Student: The target is the ribosome-associated translation inhibitor RaiA from the Parcubacteria group.

Target sequence: MKISIKATNLDLTEALKIYIERRINVLDKFLSRFDEADVQARVEVARSTRHHRTGKVYHVDVNIDLPKKVIRAEDEGTDIRAAIDSVKNKLQREIVKYIEPRVRSKSAE

Starting nanobody, numbered sequentially along its chain: QLQLVESGGGLVQAGGSMRLSCAASRNIEIYLMGWHRQAPGKQRELVAKILEDYTDYADSVKGRFTISRDNTKNTVYLQMNSLKVEDTAVYYCAALGLGSPGPYWGQGTQVTVSS

A model of the two together, with the target as the first chain:
């Protein structure tokens, strides 16, 4: 899929780009029914500087544009890797729900 | 503030092997670590880079060189096999953070491949 990344108040280094792209590209296997040209991920990463007590907080927001739907997830935290991983996991769950006709849940009852 | 120190360079015969080490002053897990080289009169070029299990190599070294890391020792390695005279250069270690300015560079180590 095409991935665009916008960074606010932090440098979009090659390292950050590689990290983000590797996580988002894992989702490609769930999107194979769509033409690559019709699927796009719009990623936003931002850093807020808090006063001396809490350190830096990172915000991650990703939209997956599909032909008939936009699937979105976001998260934040002091560890940018954990925030990116959390967003990827949320997106994966939502994509699977969207493309699968039904997933039967098992309960202890 | 990240300091990088390369070691392991020297003189080696063509066809031989050599292992370079880059010791970092702090944890390197979150860095894109790389080896670059600069031959006399040429521009510095990327040789190999690694972030987690992602690796990438210059075409001229694929199949001959292997980058690896040991996070417990804060060290990155470059295993160089089937060395050629053309591999003669100063080899530099580099580190690039996820969202900070950079890269940080080491001082370099000389590798000389004689025929």
């Amino acid at each position: 899929m095409k991935i665009s990344i916008k960074a606010t108040n932090l440098d979009l280094t090659e390292a950050l780009k590689i990290y983000i792209e590797r996580r988002i590209n894992v989702l490609d296997k769930f999107l194979s029914r769509f033409d690559e040209a019709d699927v796009q991920a719009r990623v936003e990463v931002a850093r807020s500087t808090r006063h001396h007590r809490t350190g830096k907080v990172y915000h991650v927001d990703v939209n997956i544009d599909l032909p008939k739907k936009v699937i979105r997830a976001e998260d934040e935290g002091t560890d940018i890797r954990a925030a990116i991983d959390s967003v990827k996991n949320k997106l994966q769950r939502e994509i699977v729900k969207y493309i699968e006709p039904r997933v039967r849940s098992k309960s202890a009852e | 503030q990240l300091q990088l120190v390369e070691s392991g360079g020297g003189l080696v015969q063509a066809g031989g092997s050599m292992r370079l080490s880059c010791a970092a002053s702090r944890n390197i897990e979150i860095y894109l670590m790389g080896w670059h080289r600069q031959a006399p009169g040429k521009q510095r070029e990327l040789v190999a880079k690694i972030l987690e299990d992602y690796t990438d190599y210059a075409d001229s070294v694929k199949g001959r060189f292997t980058i690896s890391r040991d996070n417990t020792k804060n060290t990155v390695y470059l295993q160089m096999n089937s060395l050629k005279v053309e591999d003669t250069a100063v080899y530099y270690c580099a580190a690039l953070g996820l969202g900070s300015p950079g890269p940080y560079w080491g001082q370099g180590t000389q590798v000389t491949v004689s025929s």

All structures and binding outcomes here are computed predictions, and none has been checked by experiment.

In the first round, what do the binder changes L51H and P101S do?

Tutor: They are predicted to diminish binding greatly. The binder's L51, in CDR2, rests against the target's helical residues I18 and Y19, while P101 in CDR3 only grazes target D11. The variant cannot be placed reliably, so its contacts are unknown. A polar histidine probably suits that hydrophobic patch poorly, though P101S may contribute. The starting design remains the running best.

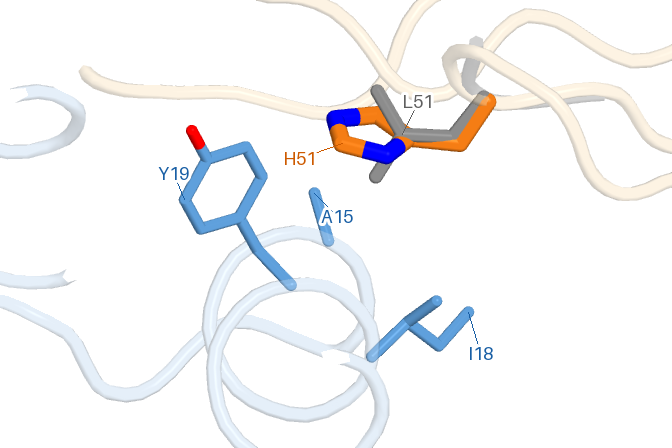
L51H laid onto the earlier design's pose, with the old side chain gray, the new one orange and target A15, I18 and Y19 blue. These views use one predicted model apiece and draw its polar contacts as dashes; only those that persist from model to model count as bonds in the text.

Student: What about L98F, G99L and P101D, all in CDR3?

Tutor: This set is predicted to boost binding, and all three changes enter the running best. F98 keeps the leucine's contacts with target A15, L16 and R81, reaches Y19 and adds a backbone hydrogen bond to T13. Where G99 only skimmed the target, L99 settles against its Y58 and I80. D101 has no lasting partner. Elsewhere, binder S100 gains a hydrogen bond to target D11, and binder L96 eases away from target T13. Covering more hydrophobic surface is the likely benefit, but no single change can take the credit.

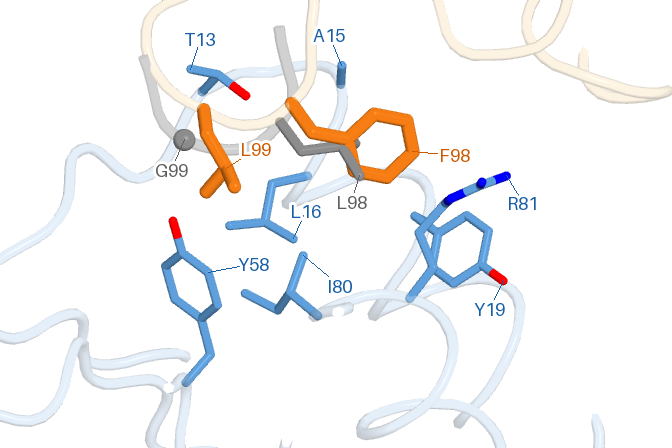
L98F and G99L among target T13, A15, L16, Y19, Y58, I80 and R81.

Student: How does that design respond to Y54F with G97L?

Tutor: The pair is predicted to diminish binding sharply, so neither is kept. In the running best, Y54 of CDR2 lies against target I18 and R22, and G97 makes a backbone hydrogen bond to target T13. No dependable arrangement emerges for the variant. Leucine may crowd the loop where glycine fits, although the lost tyrosine hydroxyl could also matter.

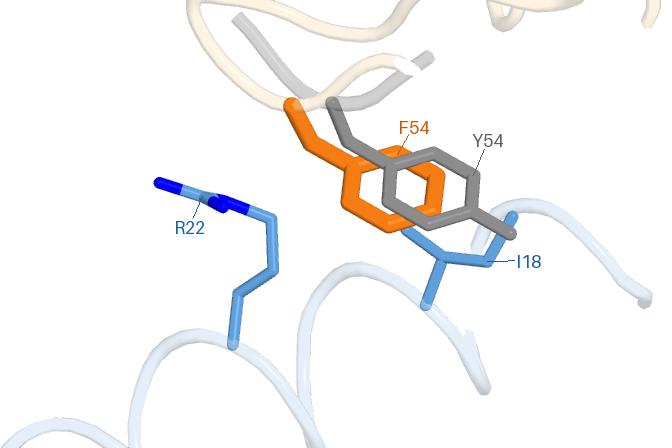
Y54F beside target I18 and R22.

Student: And E52D with Y54H, both in CDR2?

Tutor: These are predicted to diminish binding greatly, and the running best stands. E52 leans on target Y19 and forms a salt bridge with R23. The shorter D52 pairs with target R22 and R23 but leaves Y19, while H54 retains the tyrosine's contacts with target I18 and R22. Charge pairing alone seems insufficient here, though the contacts hardly explain so large a drop.

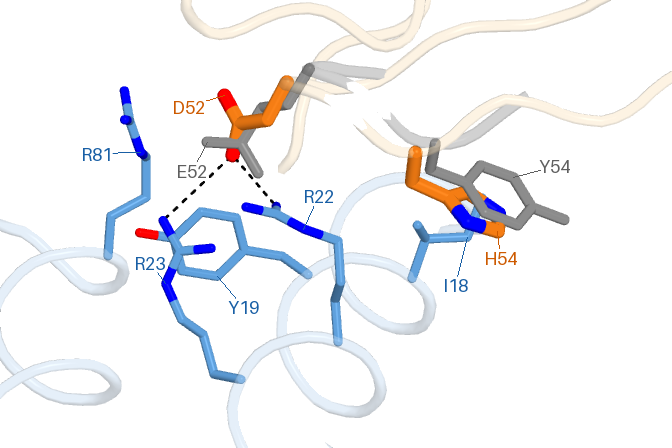
E52D and Y54H with target I18, Y19, R22, R23 and R81.

Student: Suppose E52D comes with L96A and S100E instead.

Tutor: That combination is predicted to diminish binding and is set aside. D52 holds the salt bridge to target R23 but gives up Y19. Binder position 96 has only faint contact before and after. E100 replaces the serine's hydrogen bond to target D11 with a negative charge pressed close to that aspartate, which plausibly causes repulsion.

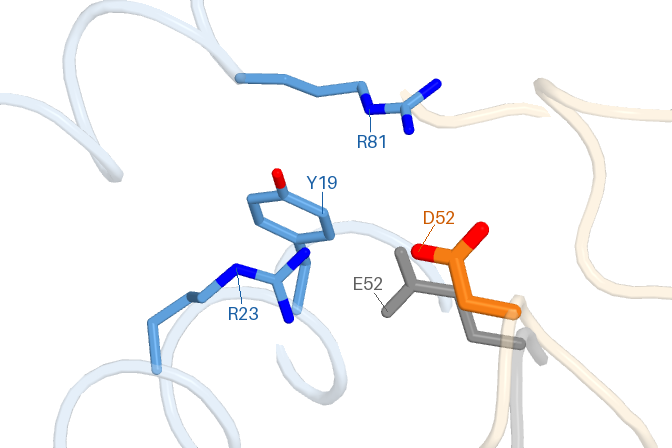
E52D near target Y19, R23 and R81.

Student: What happens with I30D, L96G and G97D?

Tutor: They are predicted to diminish binding, leaving the running best as it is. In CDR1, D30 stays against target R81, as the isoleucine did, and adds a salt bridge to it. However, D97 loses the backbone hydrogen bond to target T13, G96 merely brushes target A15, and binder S100 no longer bonds to target D11. The disturbance in CDR3 appears to outweigh the new charge pair.

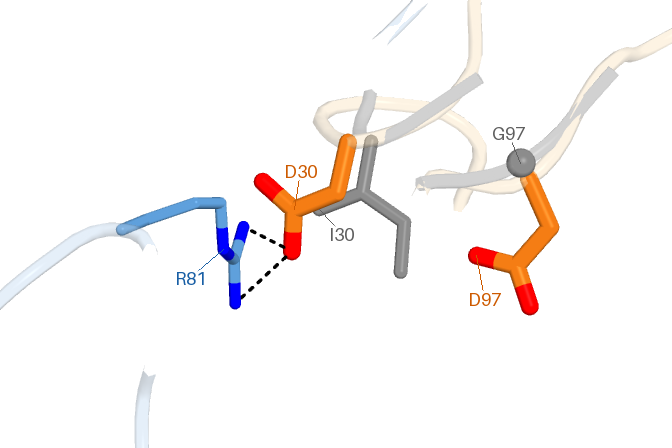
G97D and I30D, shown with target R81.

Student: How do L32I and K49R fare?

Tutor: Together they are predicted to diminish binding severely, and both are dropped. L32 in CDR1 sits against target E14, A15 and I18, and K49 in CDR2 forms a salt bridge with that same E14. The variant has no trustworthy placement. Both changes preserve chemical class, so shape may be the issue: isoleucine branches nearer the backbone, and arginine ends in a broader charged group.

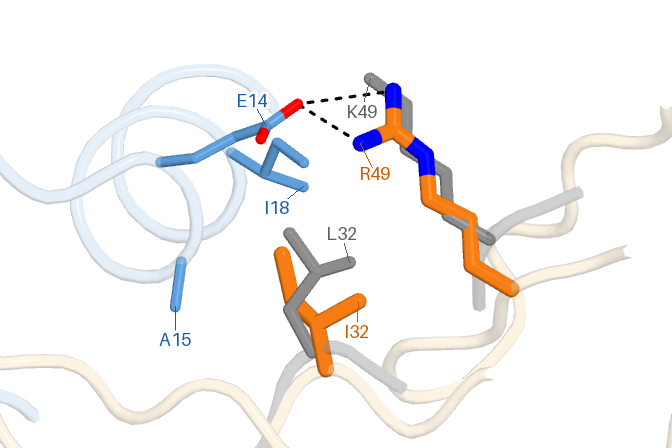
L32I and K49R next to target E14, A15 and I18.

Student: What comes of I30Y with L99V?

Tutor: This round is predicted to boost binding, and the variant becomes the running best. Y30 keeps the contact with target R81 and extends to Y19, while the smaller V99 still meets target Y58 and I80. Binder F98 now reaches target I80 too, and binder L96 returns to target T13, although the hydrogen bond from binder S100 to target D11 goes. The ring at 30 may cover more surface, and valine may let CDR3 seat more snugly, but their effects are not separated.

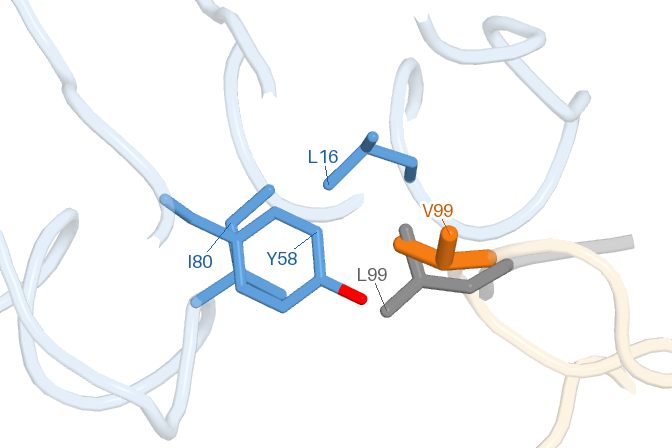
L99V with target L16, Y58 and I80.

Student: From there, what do Y30Q, E52D and Y54N do?

Tutor: They are predicted to diminish binding greatly, so none carries forward. Q30 loses target Y19 and scarcely reaches R81, and N54 loses target I18 and scarcely reaches R22. D52 trades target Y19 and R23 for a salt bridge with R22, which binder D53 ceases to pair with. Binder L96 also slips off target T13. Swapping both rings for smaller polar amides probably removes too much packing.

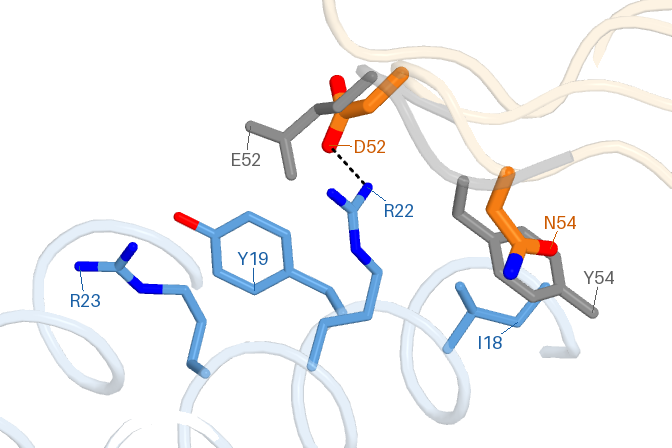
E52D and Y54N facing target I18, Y19, R22 and R23.

Student: And the combination of Y30F, E52D and V99L?

Tutor: It is predicted to diminish binding, and the running best holds. F30 preserves the tyrosine's contacts with target Y19 and R81, while D52 keeps target R23 but not Y19. L99 adds target L10 to Y58 and I80, and binder S100 regains its hydrogen bond to target D11, yet binder F98 loses target I80. The added contacts apparently fail to repay the lost ones.

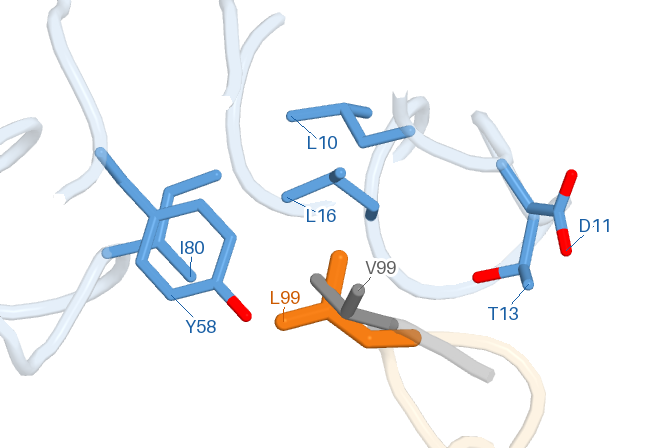
V99L amid target L10, D11, T13, L16, Y58 and I80.

Student: What is the prediction for E52P, G97H and F98R?

Tutor: These changes are predicted to diminish binding drastically and are not kept. The variant's position is too uncertain to describe. Proline removes the charge that paired with target R23, histidine adds bulk where glycine bonded to target T13, and arginine replaces a ring nestled among target A15, L16, Y19, I80 and R81. A positive charge seems ill suited to that largely hydrophobic site, but any of the three could be responsible.

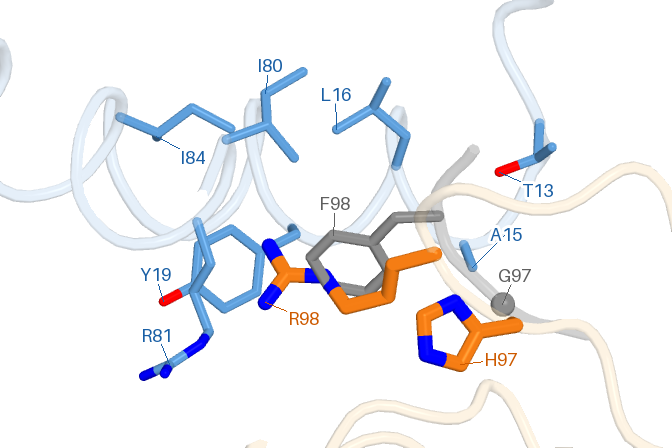
F98R and G97H laid onto the earlier design's pose, with target T13, A15, L16, Y19, I80, R81 and I84.

Student: What if only Y30F and E52D are made?

Tutor: That pair is predicted to diminish binding greatly, so the running best is unchanged. F30 keeps target R81 but loses Y19, D52 has only glancing contact with target Y19 and R23, and binder F98 comes away from target I80. A looser hold around Y19 may explain the drop. The same pair did less harm alongside V99L, which suggests that its effect depends on context.

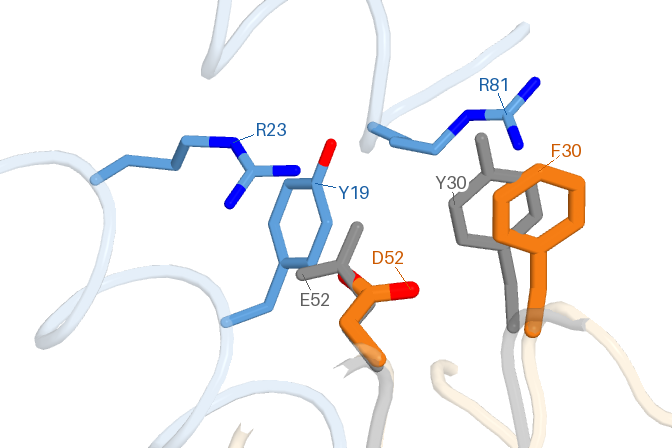
Y30F and E52D by target Y19, R23 and R81.

Student: How about Y30W, L51Y and G97L?

Tutor: The trio is predicted to diminish binding steeply and is discarded. No reliable complex emerges. Previously, Y30 met target Y19 and R81, L51 fitted against target A15, I18 and Y19, and G97 bonded to target T13. Every replacement is larger, so crowding is a reasonable guess.

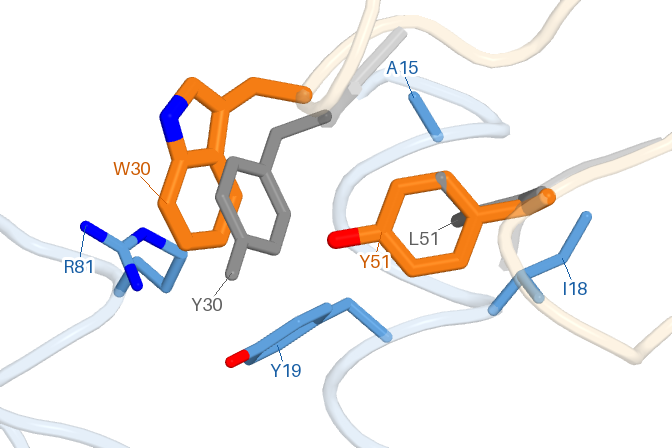
L51Y and Y30W laid onto the earlier design's pose, near target A15, I18, Y19 and R81.

Student: Where do Y30E and L96H lead?

Tutor: They are predicted to diminish binding, and neither is adopted. E30 gives up target Y19 and only skirts R81, forming no salt bridge despite the opposite charge. H96 loses the leucine's contact with target T13 and just brushes A15, while binder F98 loses target I80. An acid at 30 seems a poor substitute for the ring, though L96H may share the blame.

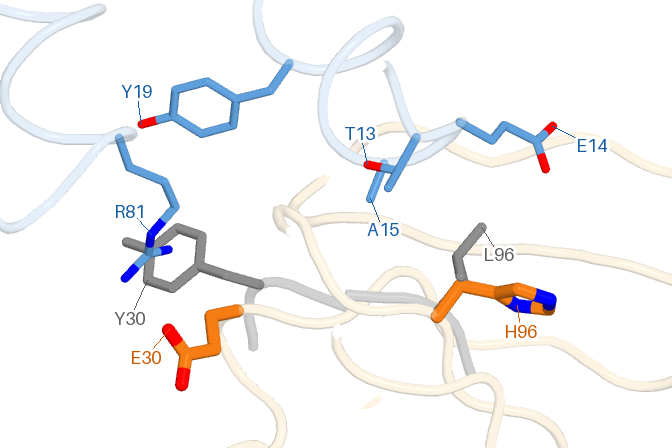
Y30E and L96H with target T13, E14, A15, Y19 and R81.

Student: What about E52D paired with V99L?

Tutor: This pairing is predicted to diminish binding greatly, and the running best stays. D52 loses both the contact with target Y19 and the salt bridge to R23. L99 meets target Y58 and I80 as valine did, but binder F98 again parts from I80. Leucine at 99 belonged to an earlier improvement, so suspicion falls more on the shortened acid, without proof.

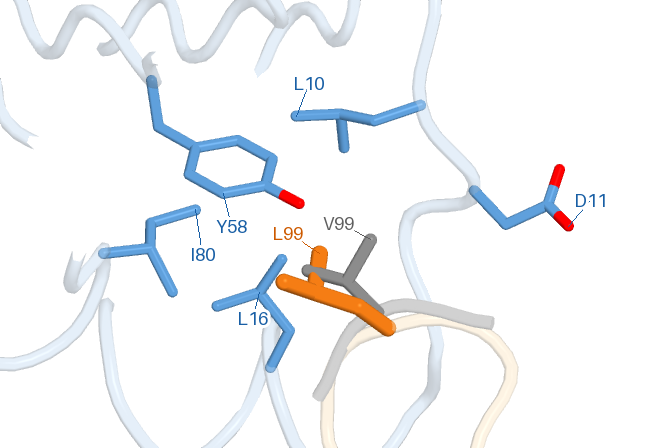
V99L alongside target L10, D11, L16, Y58 and I80.

Student: And Y30K with V99Y?

Tutor: Those are predicted to diminish binding sharply, so both are left out. K30 loses target Y19 and hardly meets R81, whose positive charge may repel it. Y99 retains target Y58 and I80 and adds a hydrogen bond to the I80 backbone. Yet binder L96 and F98 lose target T13 and I80 respectively, perhaps because the larger ring displaces the loop.

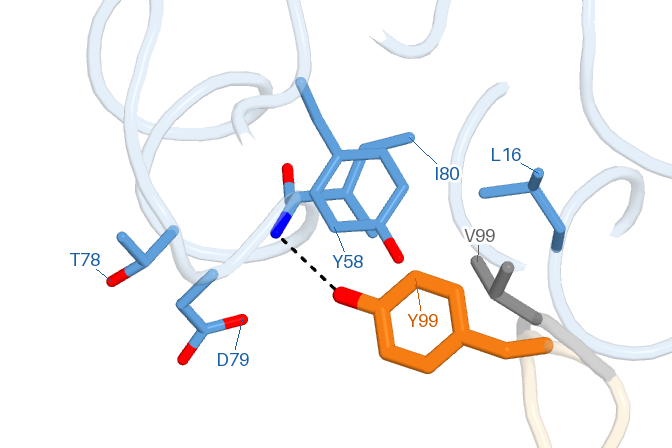
V99Y near target L16, Y58, T78, D79 and I80.

Student: What does a round with E52D and Y54L give?

Tutor: It is predicted to diminish binding greatly, and neither change is retained. D52 forfeits the salt bridge with target R23 and only grazes Y19 and R22. L54 stays against target R22 but, unlike tyrosine, misses I18. Both shorter side chains probably weaken the hold of CDR2 on this helix.

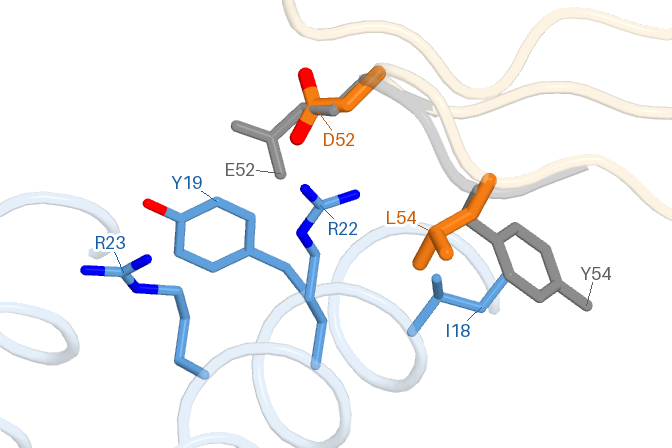
Y54L and E52D beside target I18, Y19, R22 and R23.

Student: Which design is best overall?

Tutor: The one from the eighth round, which carries I30Y, L98F, G99V and P101D relative to the start. Together these are predicted to boost binding greatly, and the interface is modelled with confidence.

Its sequence is: QLQLVESGGGLVQAGGSMRLSCAASRNIEYYLMGWHRQAPGKQRELVAKILEDYTDYADSVKGRFTISRDNTKNTVYLQMNSLKVEDTAVYYCAALGFVSDGPYWGQGTQVTVSS

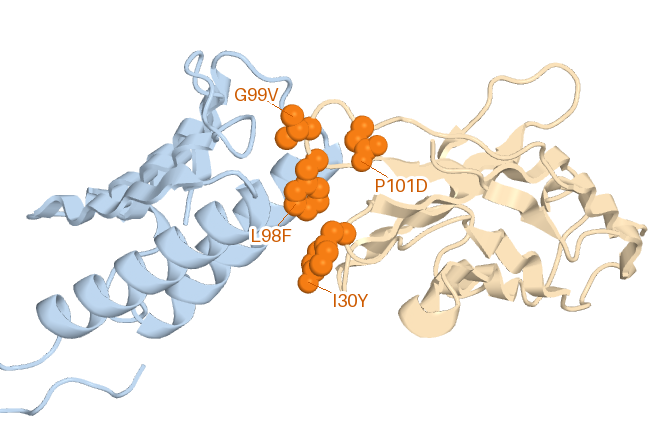
The whole final complex, with the target pale blue, the binder pale orange and the side chains that differ from the start as orange spheres.

Student: So what does this target want from a binder?

Tutor: The predictions favor close hydrophobic packing supported by salt bridges. In CDR3, that means an aromatic F98 among target A15, L16, Y19, I80 and R81, and a compact hydrophobic residue such as V99 against target Y58 and I80. Binder L96 and G97 hold target T13, the glycine through its backbone. In CDR1, tyrosine at 30 spans target Y19 and R81, and leucine at 32 covers target E14, A15 and I18.

In CDR2, they favor leucine at 51 and tyrosine at 54 on the helix around target I18, with binder K49, E52 and D53 pairing with target E14, R23 and R22 respectively. Glutamate's length appears useful at 52, since every variant with aspartate there loses its packing against target Y19 and fares worse.

They disfavor replacing G97, exchanging the rings at 30, 54 and 98 for charged or smaller polar side chains, and placing an acid beside target D11. Even conservative swaps at binder 32 and 49 look risky. Because the changes always come in groups, these preferences are inferences, but a new salt bridge or hydrogen bond repeatedly fails to improve predicted binding when existing contacts are lost with it.